Reading the interface between a minibinder and DksA

The binder covers a largely helical surface of the RNA polymerase-binding transcription factor DksA from Actinomycetes, where greasy side chains lie among glutamates and arginines.

The target sequence: MDEAAEADPPERPGTDHSAAAERIRRARAEAAALAESLTRQWDGVVDAAALTANDDEHDPEGPTIAWEREQLRAMRERVRRELADLDRADRRLRDGVYWTCEGCQGPIPAERLSARPTARTCIGCA

The starting binder, 68 residues long: PSYLLQEYPSAFRYFALFAAGIPSEKIRKRAFKEFLLEQGNEEFSEIAENKELLDKFYKKFYELFLID

The predicted pose of the binder on its target:
């Protein structure tokens, strides 16, 4: 599941608003693709469990299988939340508050928003 | 080499989603080192294999991607 890291394309120079919108769009596309991939992996785990046994109430591969299912479930939930947070980031950008910290009303550093478009607080308020 | 976090934000956002489920900072930092080594990137490998560079790089990653 780990793909080699490739540098993202350079962003087109322009207004801060245009660059932020592009970062949000890209992050949304990435998260959506990951959500689809995790759903396919989840479906595969369910199918494999159904094929292996119909009466294994014991935990024959116990911690490993249960742990893998829980990691997959937790990751799907975090990605779903990320998608919701990206929708919120879009609204904050539209509403003119994207760079404003919700904790102190001061600025959110641009470097933080470049890395994490969903941020709503500066580092001090986080 | 903190500029690398800005050049590969997709990879580090992905790892951050995974790392959010790791409660121990020591385990999370070890996972971060392994993530760097798995990328097939010479600069990441050089950082991962130098304790001082890794400590510095991880702290910046944490600030940018994990602090909520």
């Amino acid at each position: 599941m780990d793909e080699a890291a490739e540098a993202d394309p350079p962003e087109r120079p322009g207004t801060d608003h245009s660059a932020a919108a592009e970062r949000i769009r890209r992050a949304r596309a990435e998260a959506a693709a990951l959500a689809e991939s995790l759903t396919r992996q989840w479906d595969g785990v369910v199918d494999a469990a159904a094929l292996t046994a119909n009466d294994d109430e014991h935990d024959p591969e116990g911690p490993t299988i249960a742990w893998e299912r829980e990691q997959l479930r937790a990751m799907r939930e975090r990605v779903r939340r990320e998608l919701a947070d990206l929708d919120r980031a879009d609204r904050r950008l539209r509403d003119g508050v994207y760079w404003t910290c919700e904790g102190c009303q001061g600025p959110i550093p641009a470097e933080r928003l470049s890395a994490r478009p969903t941020a709503r607080t500066c580092i001090g308020c986080a | 080499p903190s500029y690398l976090l800005q050049e590969y934000p997709s990879a580090f956002r992905y790892f951050a989603l995974f790392a959010a489920g790791i409660p121990s900072e020591k385990i999370r930092k070890r996972a971060f080192k392994e993530f760097l080594l798995e990328q097939g990137n010479e600069e990441f490998s050089e950082i991962a294999e130098n304790k001082e560079l890794l400590d510095k790089f991880y702290k910046k990653f944490y600030e940018l991607f994990l602090i909520d």

Every structure here is a computer prediction, and every effect on binding is judged from those models rather than measured. Each variant carries two swaps in the binder and is compared with the parent sequence, the best design up to that point.

1. Binder residues A20 and F44 only graze the target's R78 and A5, respectively. Can A to P at position 20, with F to W at position 44, be regarded as beneficial for engaging the target? No, the pair is predicted to be very detrimental, and the model cannot place the binder reliably. Proline lacks a backbone NH and may disrupt the binder's second helix, though the bulky tryptophan could also be responsible.

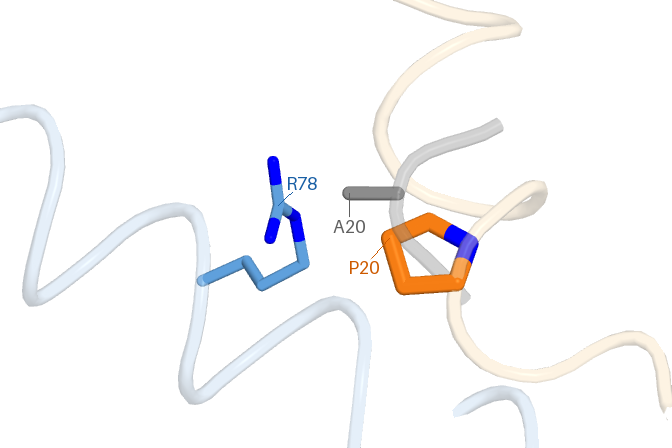
A to P at position 20 near target R78, with the old side chain gray, the new one orange and target residues blue. Only one of the repeated predictions is pictured each time, with dashes for its possible hydrogen bonds; only those that persist from model to model count as bonds in the text.

2. The binder's F65 rests on target A115, and its L66 brushes target R116. Would F to Y at position 65, with L to M at position 66, be a gain or a loss for binding? A predicted gain, and both swaps enter the parent sequence. Y65 stays on A115 and adds a backbone hydrogen bond to R116, while M66 still only brushes it. Binder D68 gains a backbone bond to target R112, so the binder's tail may be better seated.

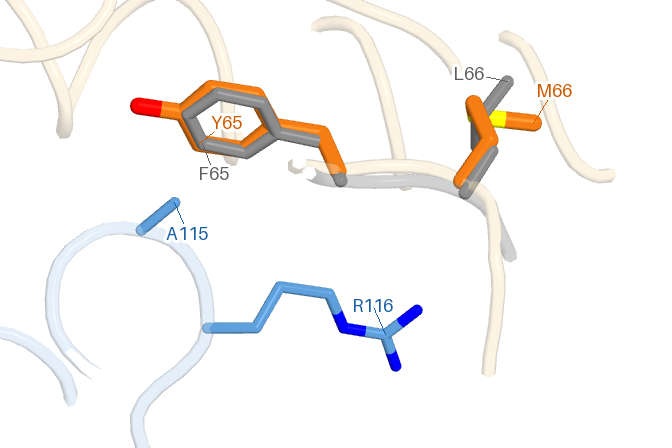
F to Y at position 65 and L to M at position 66, with target A115 and R116.

3. Binder L17 lies against target M75 and R78, and binder K60 forms a salt bridge with target E111. If L to I at position 17 and K to Y at position 60 were adopted, would they be worth keeping? No, predicted binding declines sharply. I17 retains leucine's contacts and also reaches target E82, but Y60 finds no lasting partner. The lost charge pair is the visible cost, although isoleucine's branched shape may contribute.

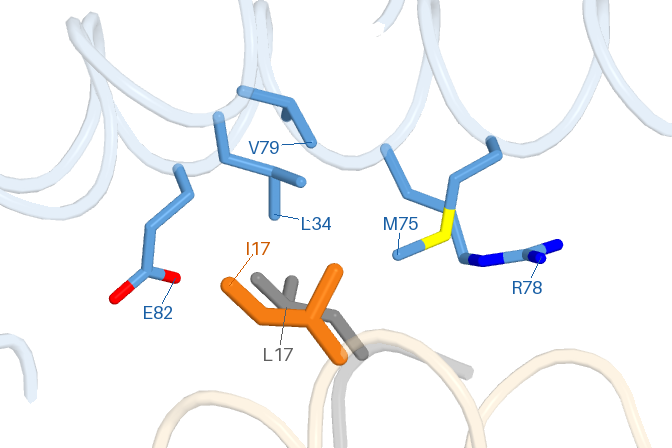
L to I at position 17, among target L34, M75, R78, V79 and E82.

4. Binder Q6 hydrogen-bonds to target E111, while binder L17 sits on target M75 and R78. Can Q to E at position 6, with L to Y at position 17, be considered beneficial? No, the pair is computed to be highly detrimental, leaving no dependable bound arrangement. Glutamate would face E111 with a like charge, and tyrosine may be too large for leucine's place.

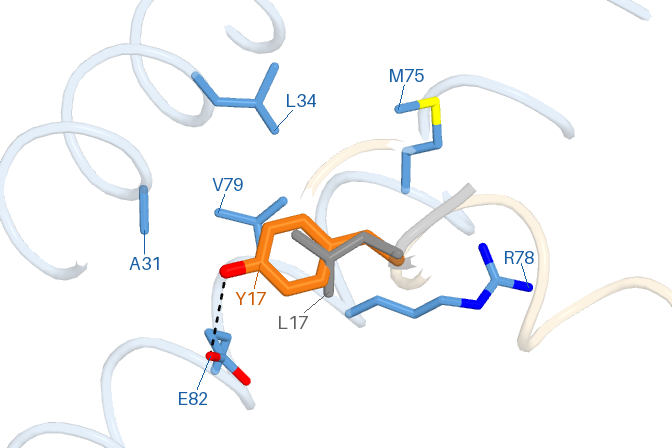
L to Y at position 17, among target A31, L34, M75, R78, V79 and E82.

5. Binder Y65 touches target A115 and R116, and binder I67 makes backbone hydrogen bonds to target R112 and R116. Would Y to L at position 65, with I to W at position 67, be a gain or a loss? A large predicted loss. W67 adds contact with target I123 and A126, but L65 gives up the bond to R116, and binder R13 and D68 also lose hydrogen bonds. Accommodating tryptophan may shift the tail at the expense of its polar contacts.

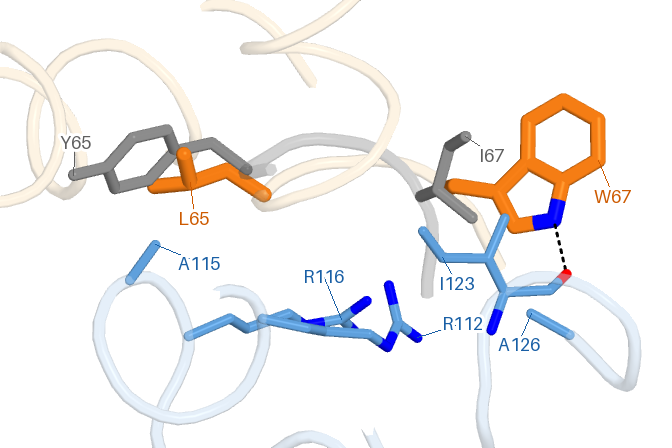
Y to L at position 65 and I to W at position 67, with target R112, A115, R116, I123 and A126.

6. Binder Y3 has no consistent partner, whereas binder I67 bonds through its backbone to target R112 and R116. If Y to H at position 3 and I to P at position 67 were adopted, would they be worth keeping? Yes, predicted binding improves, and both join the parent sequence. H3 stays clear of the target and P67 makes only glancing contact, but binder E63 and L64 now engage R112, and binder L17 reaches target E82. Proline may favor a useful tail shape, though D68 loses backbone bonds and neither swap is isolated.

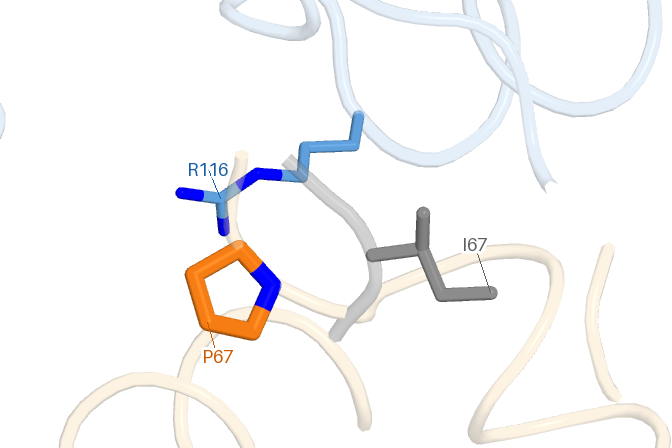
I to P at position 67 near target R116, with the earlier binder overlaid on the variant's pose.

7. Binder Y14 covers target L34 and M75, and binder G21 skims target R78. Can Y to R at position 14, with G to Q at position 21, be regarded as beneficial? No, the modelled effect is strongly detrimental. Q21 leans on R78, but R14 scarcely meets the greasy pair, and binder D68 loses its salt bridge to target R120. A flexible, charged side chain is probably a poor substitute for a ring on this patch.

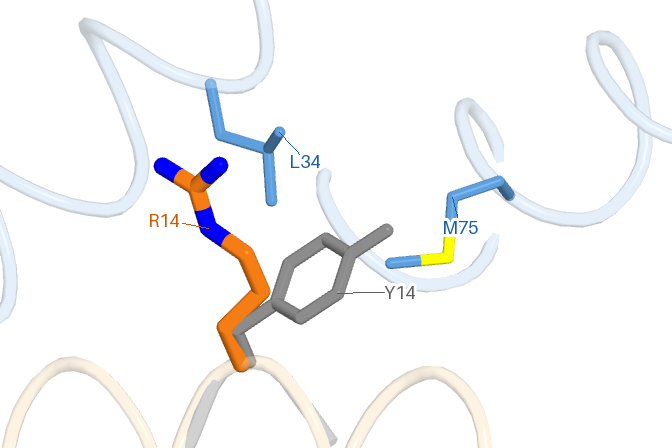
Y to R at position 14, beside target L34 and M75.

8. Binder G21 lies near target R78, and binder L64 nestles against target E111, R112 and A115. Would G to D at position 21, with L to W at position 64, be a gain or a loss? A heavy predicted loss, with no trustworthy placement of the binder. Aspartate could in principle pair with R78, but tryptophan may overfill leucine's space. The two effects cannot be separated.

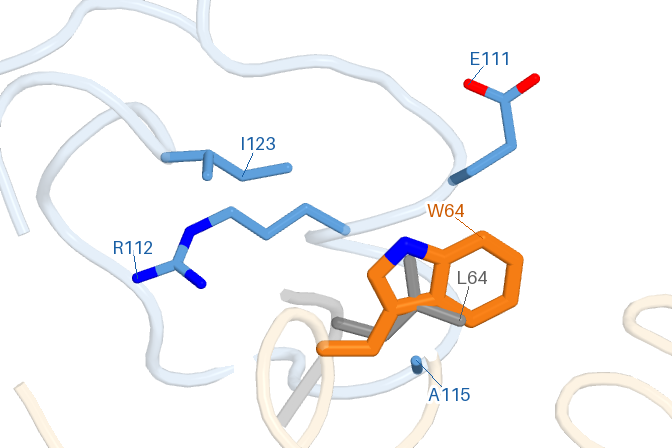
L to W at position 64, among target E111, R112, A115 and I123.

9. Binder Q6 hydrogen-bonds to target E111. Binder R13 forms a salt bridge with target E30, bonds to the backbone of A115 and touches P117. If Q to L at position 6 and R to A at position 13 were adopted, would they be worth keeping? No, predicted binding declines. L6 settles against E111 and A115, but A13 holds on to nothing. Losing an arginine that links two distant stretches of the target sequence is the likelier cause.

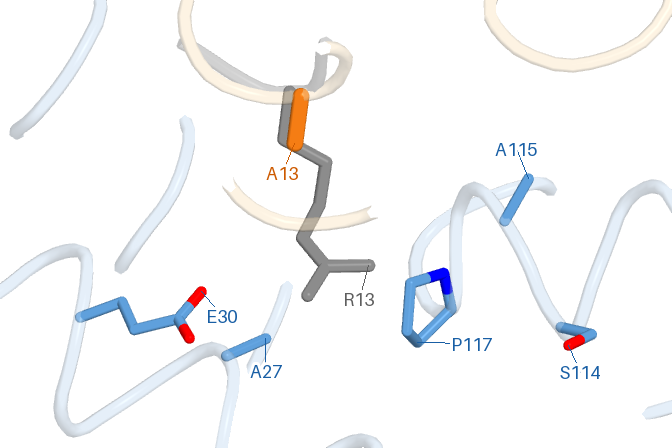
R to A at position 13, with target A27, E30, S114, A115 and P117.

10. Binder R13 links target E30 and A115, while binder E63 touches target I123 and bonds through its backbone to R112. Can R to K at position 13, with E to M at position 63, be counted as beneficial? No, the pair is predicted to be severely detrimental, and the binder's position becomes uncertain. Lysine keeps the charge but lacks arginine's forked group for bonding to separate partners. Since even alanine at 13 fared less badly, the methionine may well share the blame.

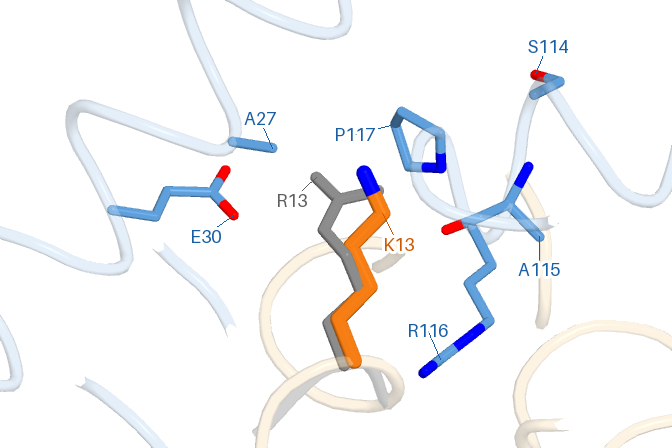
R to K at position 13 near target E30, A115 and P117, with the variant overlaid on the parent's pose.

11. Binder F18 grazes target M75 and R78, and binder L64 fits against target E111, R112 and A115. Would F to L at position 18, with L to Y at position 64, be a gain or a loss? A large computed loss, without a credible complex. Another aromatic ring at 64 suggests a poor fit there, although F18 might also support the binder's own fold.

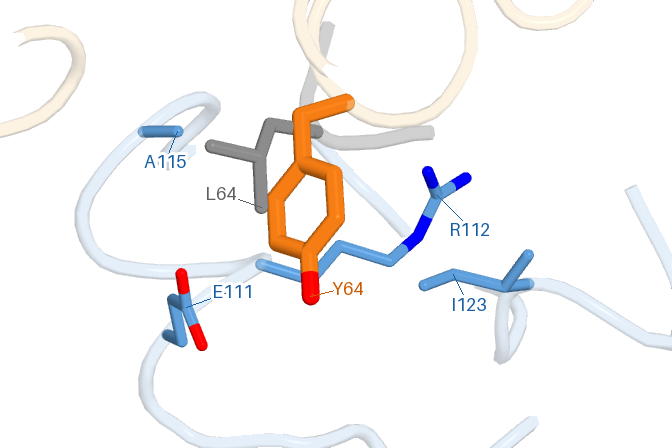
L to Y at position 64, among target E111, R112, A115 and I123.

12. Binder Y14 rests on target L34 and M75, and binder Y65 on target A115. If Y to V at position 14 and Y to D at position 65 were adopted, would they be worth keeping? No, predicted binding falls steeply. D65 gains a salt bridge to target R116, but V14 hardly reaches L34. Binder S10 and R13 lose their bonds to target E30, with R13 turning to E82. The second helix seems to slip, and the new charge pairs do not compensate.

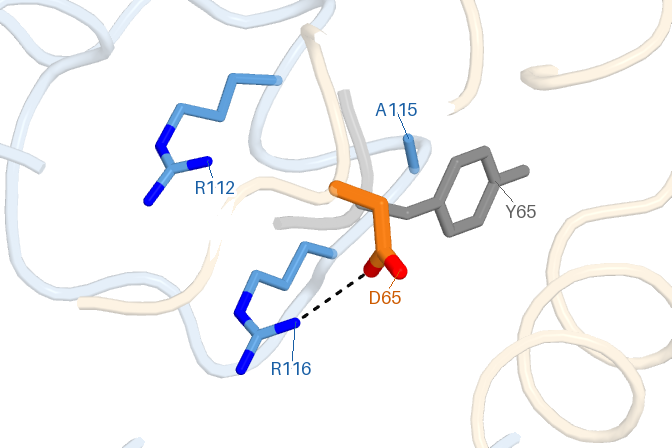
Y to D at position 65, with target R112, A115 and R116.

13. Binder L17 contacts target M75, R78 and E82, while binder P67 brushes target R112, R116 and A126. Can L to Q at position 17, with P to F at position 67, be regarded as beneficial? No, the prediction is much worse and offers no reliable binding geometry. Glutamine brings a polar amide to a partly greasy site, and phenylalanine may undo the tail shape that proline favors.

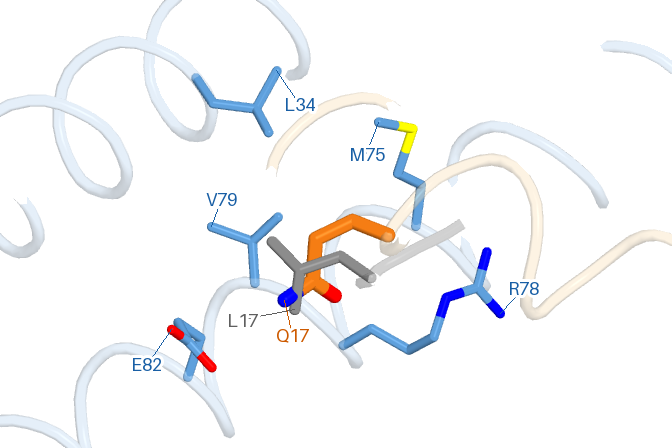
L to Q at position 17, among target L34, M75, R78, V79 and E82.

14. Binder Y14 spans target L34 and M75, and binder F18 lightly touches M75 and R78. Would Y to M at position 14, with F to V at position 18, be a gain or a loss? A large predicted loss. M14 keeps only L34, V18 takes up M75, and binder D68 loses its bridge to target R120. Greasiness alone appears insufficient, so the shape of one or both rings probably matters.

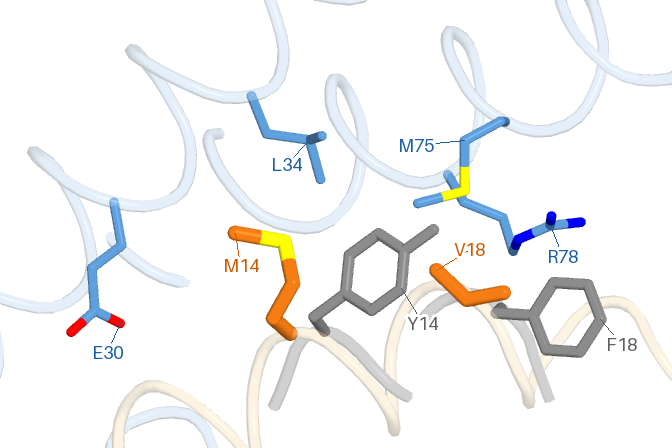
Y to M at position 14 and F to V at position 18, with target E30, L34, M75 and R78.

15. Binder S10 hydrogen-bonds to target E30, and binder K60 pairs with target E111. If S to T at position 10 and K to E at position 60 were adopted, would they be worth keeping? No, predicted binding drops sharply, and the model finds no convincing fit. The charge reversal would turn attraction to E111 into repulsion. Threonine keeps a hydroxyl, though its extra methyl could crowd the site.

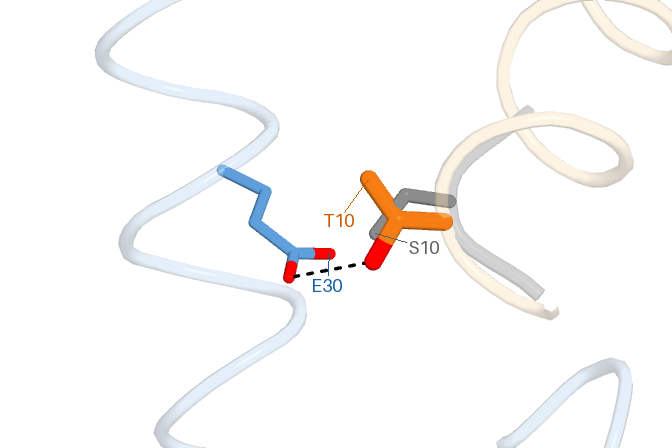
S to T at position 10, beside target E30.

16. Binder Q6 hydrogen-bonds to target E111, and binder P9 has no regular contact. Can Q to L at position 6, with P to A at position 9, be regarded as beneficial? Yes, the pair is predicted to be beneficial, and both swaps pass into the parent sequence. L6 lies across target E111, S114 and A115, and A9 just reaches A115. Nonpolar contact may repay the lost hydrogen bond, or alanine may let the helix settle. The same leucine appears in variant 9, which further implicates the loss of R13 there.

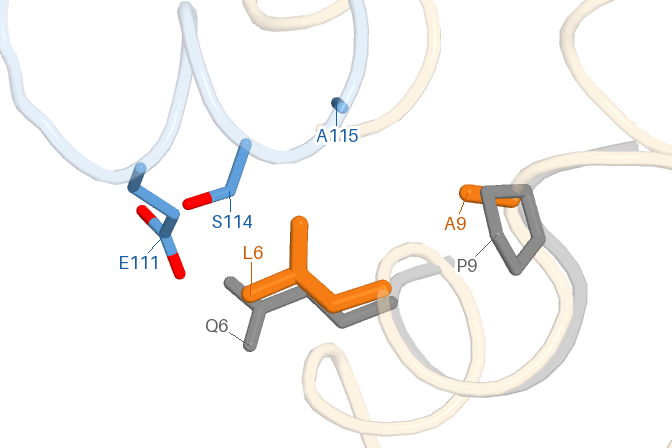
Q to L at position 6 and P to A at position 9, with target E111, S114 and A115.

17. Binder L17 lies on target M75, R78 and E82, and binder L64 on target E111, R112 and A115. Would L to K at position 17, with L to Q at position 64, be a gain or a loss? A major predicted loss, with the binder's placement left in doubt. Although both sites include charged residues, the leucines probably cover the carbon-rich parts of those side chains, a job polar replacements do less well.

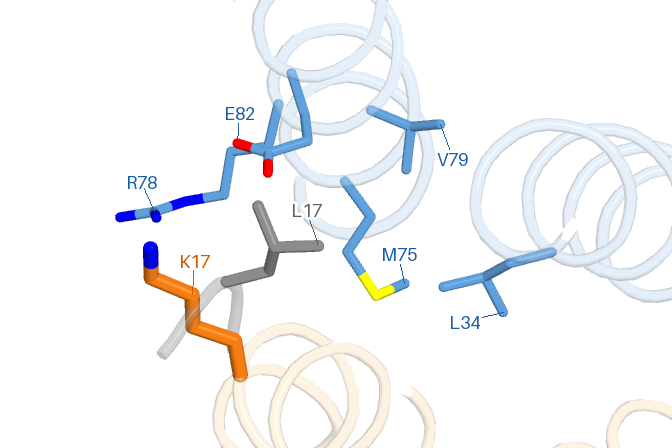
L to K at position 17, among target L34, M75, R78, V79 and E82.

18. Binder L17 touches target M75, R78 and E82, with binder F18 at the edge of M75 and R78. If L to E at position 17 and F to H at position 18 were adopted, would they be worth keeping? No, modelled binding declines greatly. E17 merely skims target R78 and R116 without forming a salt bridge, and H18 loses touch with the target. Giving up nonpolar cover around M75 is a plausible reason.

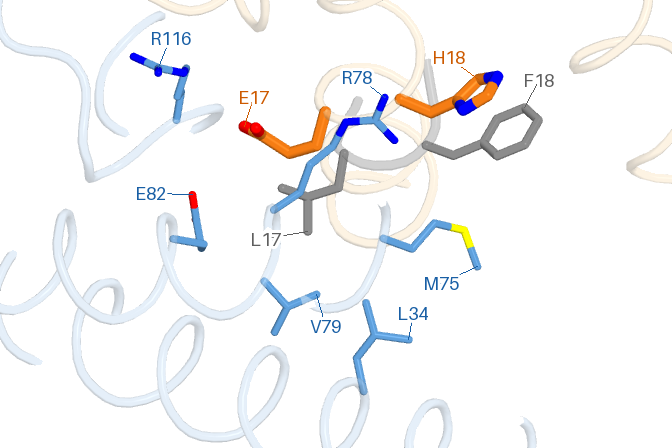
L to E at position 17 and F to H at position 18, with target M75, R78, E82 and R116.

19. Binder G21 grazes target R78, and binder P67 grazes target R112, R116 and A126. Can G to N at position 21, with P to Q at position 67, be considered beneficial? No, the pair is predicted to be very detrimental. N21 hydrogen-bonds to R78 and Q67's backbone to R116, but binder L17 and E63 lose their backbone bonds to R78 and R112. The new bonds may simply displace older ones, though the contacts do not explain so large a drop.

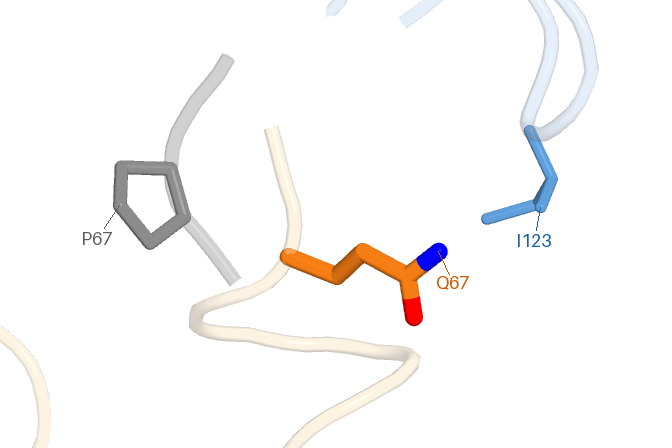
P to Q at position 67 near target I123, with the earlier binder overlaid on the variant's pose.

The best design is variant 16, which also carries the swaps from variants 2 and 6. It is predicted to bind far better than the starting sequence, with a confidently modelled interface.

Its sequence: PSHLLLEYASAFRYFALFAAGIPSEKIRKRAFKEFLLEQGNEEFSEIAENKELLDKFYKKFYELYMPD

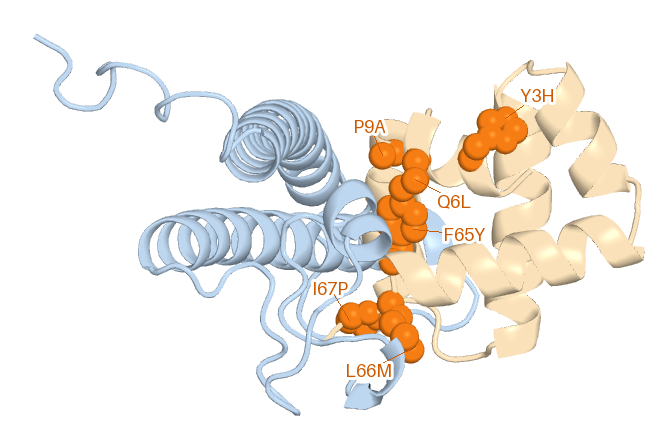
The final complex, with the target pale blue, the binder pale orange and side chains that differ from the start as orange spheres.

What does this target want from a binder? Because swaps come in pairs, preferences at single positions remain inferences. On the binder's second helix, the predictions favor a small hydroxyl at 10 and arginine at 13 for target E30, tyrosine at 14 over target L34 and M75, and leucine at 17 against target M75, R78 and E82. Around target E111, R112 and A115, they favor leucines at 6 and 64, a positive charge at 60 and an aromatic ring at 65.

In the modelled tail, binder E63 and M66 hold target R112 through their backbones, proline suits position 67, and the acidic D68, never swapped, meets target R112, R116 and R120 and hydrogen-bonds to T121. The predictions argue against aromatic or polar replacements for L17 and L64, removing the ring at 14 or 18, enlarging G21, and placing an acid opposite target E111. They give no reason to trade this network for an extra hydrogen bond or salt bridge.